# Designing a nanobody against a Mucilaginibacter AraC-like domain

How do you grip a surface that is part strand and part loop, with greasy side chains scattered among polar ones? A binder has to cover the nonpolar patches while replacing the hydrogen bonds that any buried polar group once made with water. That is the problem posed by this site on an AraC-like ligand binding domain-containing protein from Mucilaginibacter.

Target sequence: MNTLTPFNMTELLHNDHYKIATIELAAGTNMPRHFSDCEGFLIVEKGSALLIYPGQTFELSSGSNLSIPPNEHHLIKVIEDFKAYLVLGNKSSVTFPNLS

Starting nanobody (VHH): QVQLQESGGGLEQAGDSLRLSCAASGLGRGSPILGWFRQAPGKEREFVAYINEFLNSIYYTNSVKGRFTISRDNAKNTVYLQMNSLKPEDTAVYYCARIVYLETVITADAVDYWGQGTQVTVSS

Here is the predicted structure of the unmutated complex.
Amino acid sequence: MNTLTPFNMTELLHNDHYKIATIELAAGTNMPRHFSDCEGFLIVEKGSALLIYPGQTFELSSGSNLSIPPNEHHLIKVIEDFKAYLVLGNKSSVTFPNLS
Amino acid sequence: QVQLQESGGGLEQAGDSLRLSCAASGLGRGSPILGWFRQAPGKEREFVAYINEFLNSIYYTNSVKGRFTISRDNAKNTVYLQMNSLKPEDTAVYYCARIVYLETVITADAVDYWGQGTQVTVSS
């Protein structure tokens, strides 16, 4: 029944130093609580979302860009169909500790 | 159209190994999450494993950790499940699946497309 893929990634680049992908998330979906082992960088192309850390929430919209500190758990709640670019170190791992 | 075609199922003895393959086509643009579920007789489909290669995120249900390994060959658009140290309780129809939701508990509700399934039978 789904006509949208709520969590879709397209890899753009992966070299010996870093990797870049687009992330697309449909309105009303979440990226559940997660963290990376290295600093990441997020650049928002369109849409809107909340980036939620313990004790602090950032509003994301077109043009937002920010670093994602390593080892800090966060989640994303999507308000409007969201597209962003994610830059990670080439060996970075992202953990979703509550998935089972 | 999305098509997921499993292969590699069969009859094995406990302790043996078996490798399942899932050839995927019609996925469109992007890199959706692909994974494996299984259904034992009289039970609901249960999550086994998934892989997101970009994020280096691989998850296994507890009963298969250390025995099963999921991997993906992006050039062939194929996902594999290497099943080692098979047990009779691994007996099930194994389904390749496209997972479209990330939830804290991964259930069949997170799947928008299923393969036809491949039978794995493990005798003691």

Numbering is sequential along each chain and follows no antibody scheme. Every structure here, and every gain, loss or lack of effect, is a computational estimate and has not been measured. Each mutant is built on and compared with the current lead, initially the starting nanobody.

## S31→T + N52→G

Predicted binding is much weaker. In the lead, S31 in CDR1 shares a backbone hydrogen bond with target M9, while N52 in CDR2 grazes target F7 and M9. The mutant cannot be placed reliably, so it offers no contacts to compare. Glycine may loosen CDR2, but neither substitution is isolated.

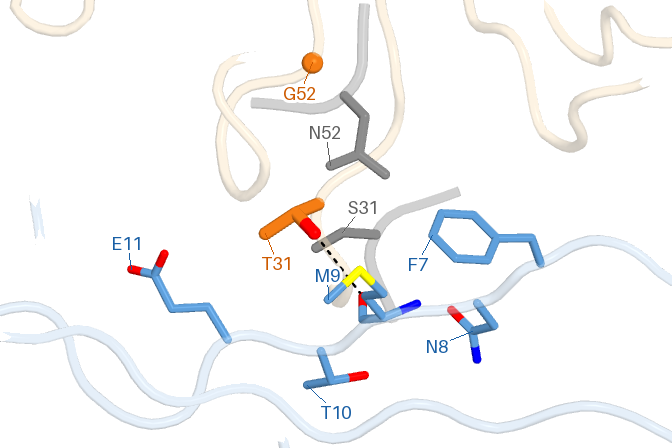
S31→T + N52→G near target F7 to E11, with old side chains gray, new ones orange and target residues blue. The close-ups each come from a single predicted structure, whose polar contacts are dashed; only those that persist from model to model count as bonds in the text.

## V100→A + D109→T

This pair is predicted to be helpful and becomes the current lead. In CDR3, the smaller A100 still rests against target P6, and position 109 has no lasting contact before or after. The contacts do not explain the gain.

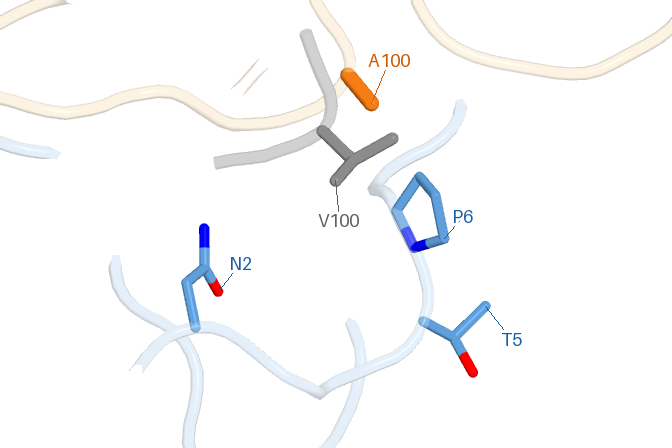
V100→A beside target N2, T5 and P6.

## Y50→M + Y101→N

The predicted effect is neutral, so the lead stays. In CDR2, methionine only skims target L99, which Y50 lies against. In CDR3, Y101 contacts target P6 and hydrogen-bonds to the L4 backbone, whereas asparagine contacts L4 and bonds to T5. Binder I33 also loses target F7. The new interactions may roughly repay the lost ones.

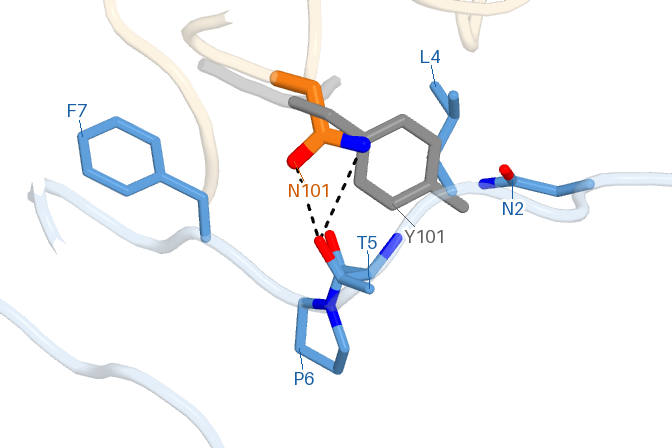
Y101→N with target L4, T5, P6 and F7.

## L55→K + S57→T

Predicted affinity decreases sharply. In the lead's CDR2, L55 nestles among target M9, V94 and F96, and both L55 and S57 hydrogen-bond to the V94 backbone. No dependable binding geometry emerges for the mutant. Burying a charged lysine in that nonpolar patch is a likely cost, though threonine may contribute.

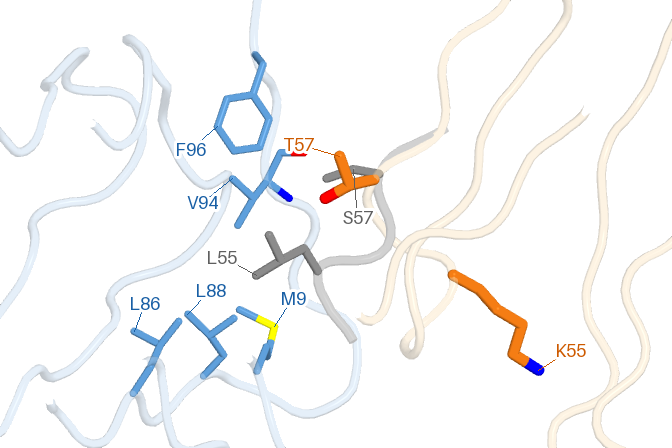
L55→K + S57→T laid onto the earlier design's pose, near target M9, V94 and F96.

## G30→Y + S31→T + L55→S

Together these are predicted to be strongly deleterious. The backbones of binder G30 and S31 bond to the target's F7 to M9 stretch in the lead, but the mutant's placement is uncertain. Serine would cover little of the patch that L55 occupies, and the bulkier CDR1 could also interfere.

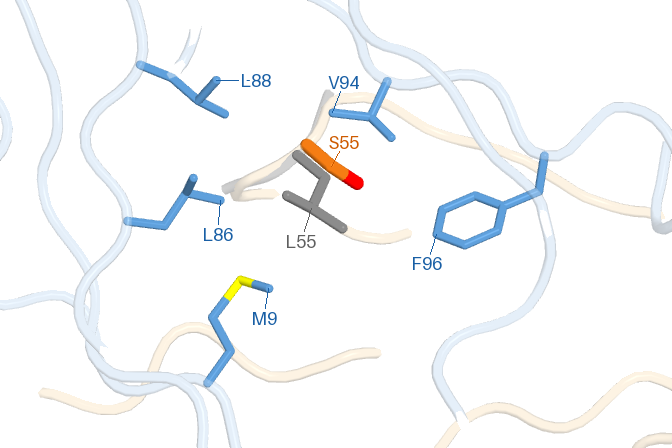
L55→S facing target M9, L86, L88, V94 and F96.

## N52→Q

Predicted binding is much stronger, making this the current lead. Where asparagine only brushes target M9, glutamine, longer by one methylene, settles against F7 and M9. Elsewhere, binder S31, F54 and R98 gain contacts with target N8, L88 and P6, respectively, while binder L55, Y101 and T104 lose theirs with target F96, P6 and N98. The benefit may come from this wider resettling as much as from the extra reach.

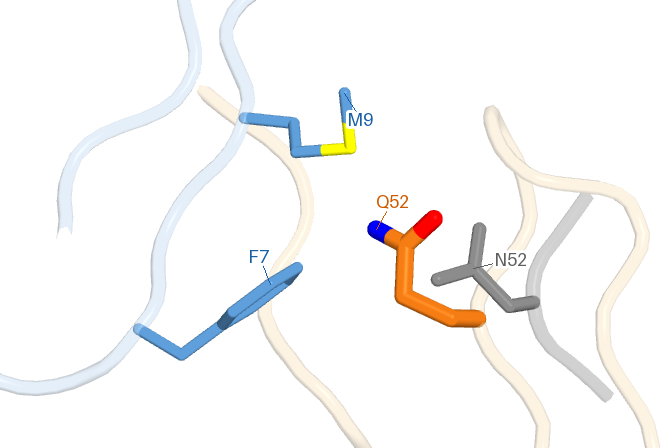
N52→Q next to target F7 and M9.

## G30→T + Y101→R + A110→L

Predicted affinity increases, and all three substitutions are carried forward. Y101 lies against target L4 and T29; arginine keeps T29, adds F7 and hydrogen-bonds to the T5 backbone. Its long aliphatic stem and donor-rich tip plausibly suit this mixed surface. T30, like the glycine before it, makes only glancing contact, and L110 in CDR3 just reaches target L4.

Binder R29 also gains a bond to the target E11 backbone, while Q52 loses its packing against target F7 and M9. With so much shifting, the credit belongs to the set.

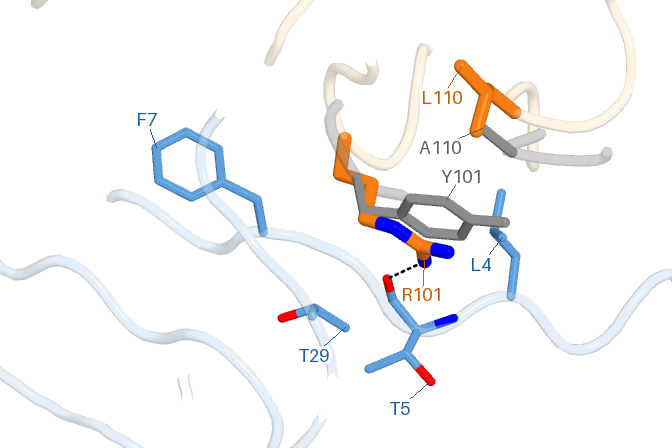
Y101→R + A110→L with target L4, T5, F7 and T29.

## R29→T + L102→I

This mutant is predicted to be harmless but no better, and is not kept. Threonine gives up the bond from CDR1 to the target E11 backbone. In CDR3, isoleucine retains leucine's contacts with target P32 and F96 and picks up L99, which binder I106 releases. It looks like an even trade.

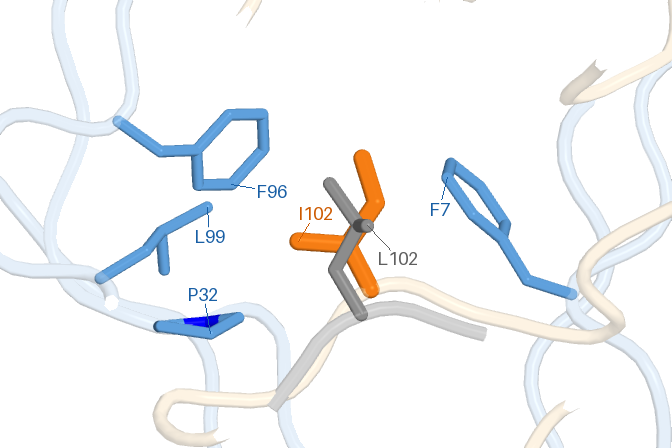
L102→I among target F7, P32, F96 and L99.

## R29→W + S31→G + Y59→I

The combination is predicted to be very harmful. W29 loses the bond to target E11, and G31 keeps its backbone bond to target M9 but no longer packs there. In CDR2, Y59 leans on target L99 and bonds to its backbone, whereas isoleucine, shorter and without a hydroxyl, hardly reaches it. Binder R101 also lets go of target T5 and F7, so the damage may be cumulative.

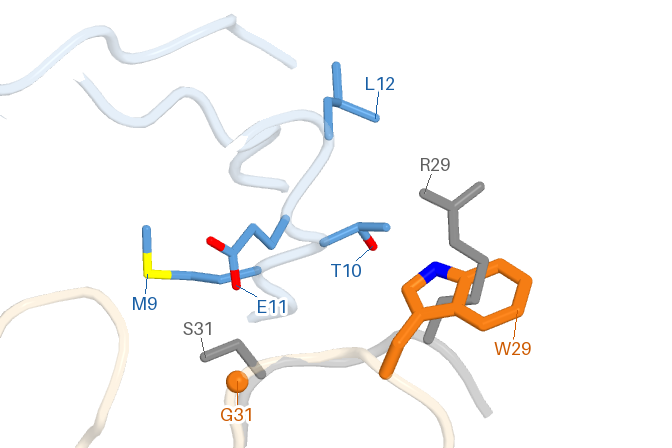
R29→W + S31→G alongside target M9, T10, E11 and L12.

## L55→P

This substitution alone makes predicted binding far weaker. Proline still contacts target M9 and V94 but loses F96 and the backbone bond to V94, consistent with its lack of an amide hydrogen. Binder N56 picks up a backbone bond to V94, yet F54 loses its bond to target K19. Leucine seems to supply both nonpolar bulk and a backbone that positions its neighbours.

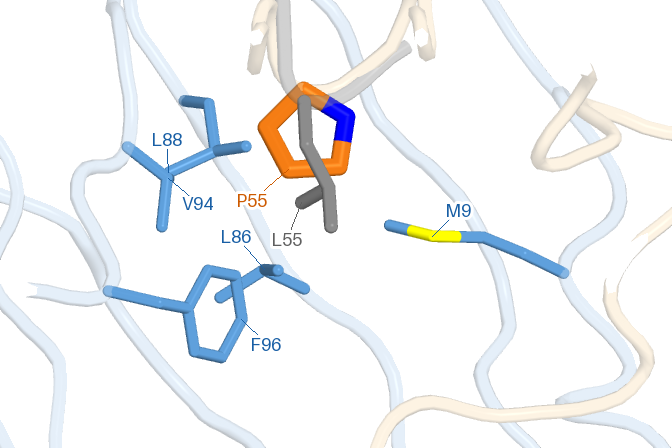
L55→P with target M9, L86, L88, V94 and F96.

## N56→T

Predicted affinity is essentially unchanged, and the lead keeps N56. Threonine stays against target S93 but exchanges the hydrogen bond there for bonds to K19 and the S92 backbone. Extra hydrogen bonds need not pay, probably because each displaces one to water.

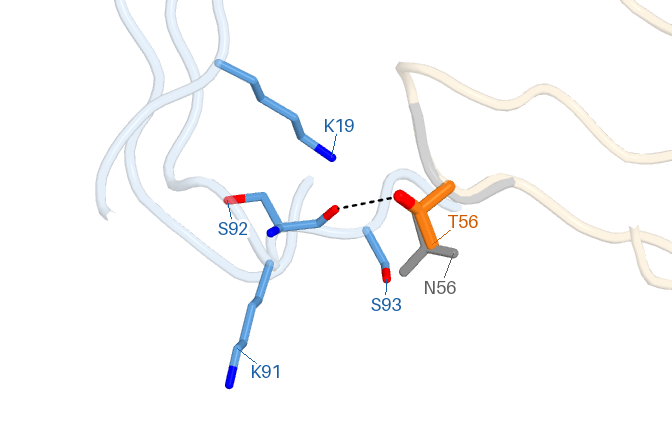
N56→T near target K19, K91, S92 and S93.

## L55→T + L102→S + T104→G

A large decrease in affinity is predicted. In the lead, both leucines contact target F96, and T104 in CDR3 pairs its backbone with that of target S100. The mutant finds no convincing docked arrangement. Small polar side chains probably leave the nonpolar surface poorly covered, and glycine may add flexibility.

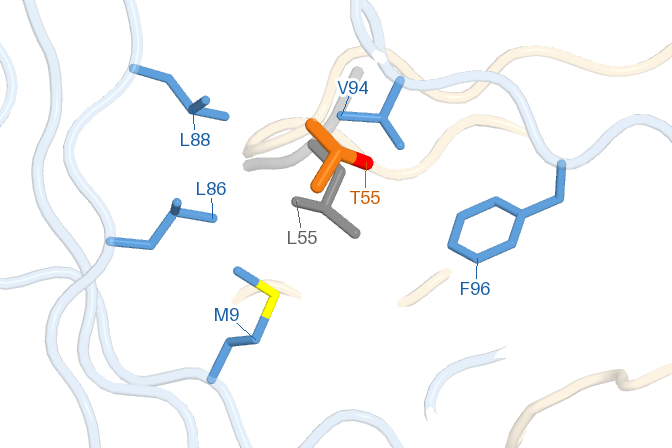
L55→T beside target M9, V94 and F96.

## S31→T + Q52→N

These are predicted to be neutral together, leaving the lead as it is. T31 keeps the backbone pairing with target M9 and adds a side-chain bond to that backbone. Either amide at binder position 52 only grazes M9. Threonine is thus tolerable at 31 here, and glutamine's earlier advantage may depend on the surrounding sequence, unless T31 masks its loss.

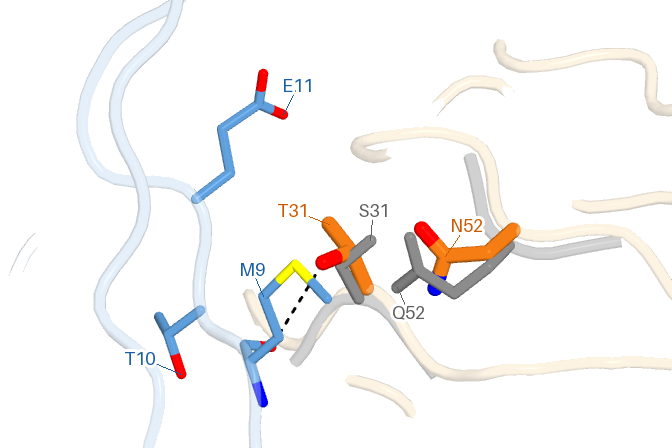
S31→T + Q52→N with target M9, T10 and E11.

## L102→F

Predicted binding holds steady, so L102 stays. The ring preserves the contacts with target P32 and F96 and extends to F7 and M31. There appears to be room for a larger hydrophobe, but little reward.

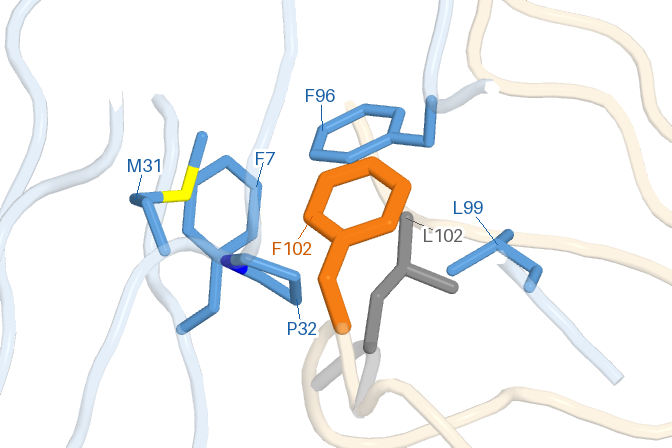
L102→F among target F7, M31, P32 and F96.

## Q52→E

The added charge is predicted to be harmless, without displacing the lead. Glutamate, like glutamine, makes only marginal contact with target M9, which may be why it is tolerated. Binder R29 loses its bond to target E11, suggesting that this bond is dispensable.

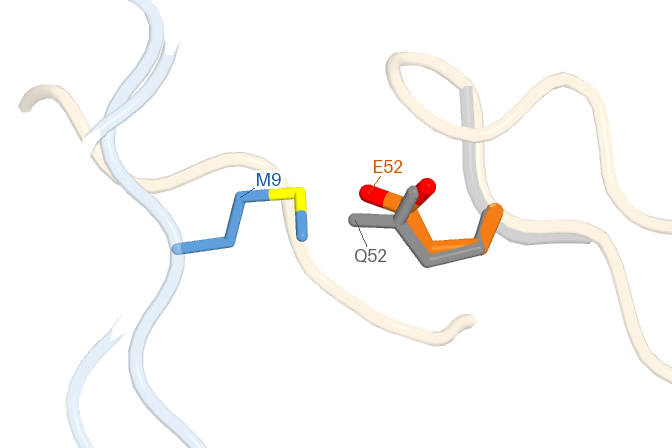
Q52→E next to target M9.

## S57→A + Y59→S + R101→Y

Predicted binding is weaker, and the mutant is dropped. A57 trades a bond to the target V94 backbone for nonpolar contact with V94 and F96. S59 scarcely reaches target L99, and Y101 contacts target P6 in place of T5, F7 and T29. Binder A100 and T104 lose backbone bonds too, so reduced bonding to the target's main chain is a plausible cause.

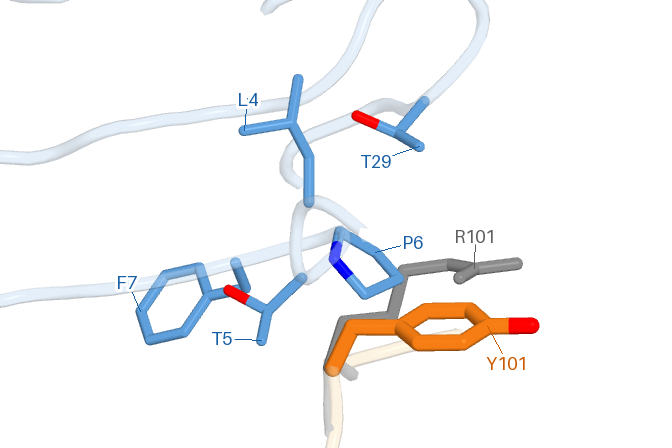
R101→Y with target L4, T5, P6, F7 and T29.

## What this target wants from a binder

The best design carries G30→T + N52→Q + V100→A + Y101→R + D109→T + A110→L. Its predicted binding is much stronger than the starting nanobody's, and its interface is modelled with confidence.

Final sequence: QVQLQESGGGLEQAGDSLRLSCAASGLGRTSPILGWFRQAPGKEREFVAYIQEFLNSIYYTNSVKGRFTISRDNAKNTVYLQMNSLKPEDTAVYYCARIARLETVITATLVDYWGQGTQVTVSS

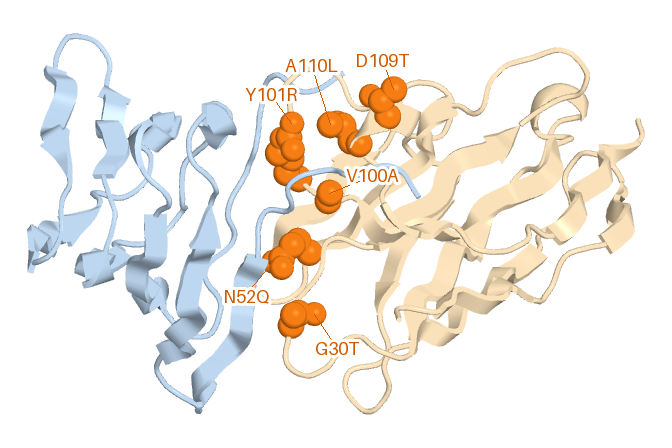
The final complex, with the target pale blue, the binder pale orange and side chains that differ from the start as orange spheres.

The predictions favor a nonpolar core in CDR2, with F54 against target M9, I20, A21, L86 and L88, and L55 against target M9, V94 and F96. In CDR3, they favor a hydrophobe at 102 over target P32 and F96, where leucine, isoleucine and phenylalanine all appear acceptable.

Around that core, they favor hydrogen bonds to the target's main chain. These come from the backbones of binder S31, L55, A100, T104 and I106, and from the side chains of S57, Y59 and R101, although those side chains are only varied alongside others. Glutamine at binder position 52 gives a large predicted gain on arrival, but that position later tolerates alternatives, as do 29 and 56.

The predictions argue most clearly against proline at binder position 55, and every combination with a charged or small polar residue there also fares far worse. Shrinking Y59 or introducing glycine into the contact loops looks risky too, though that evidence comes only from combined substitutions.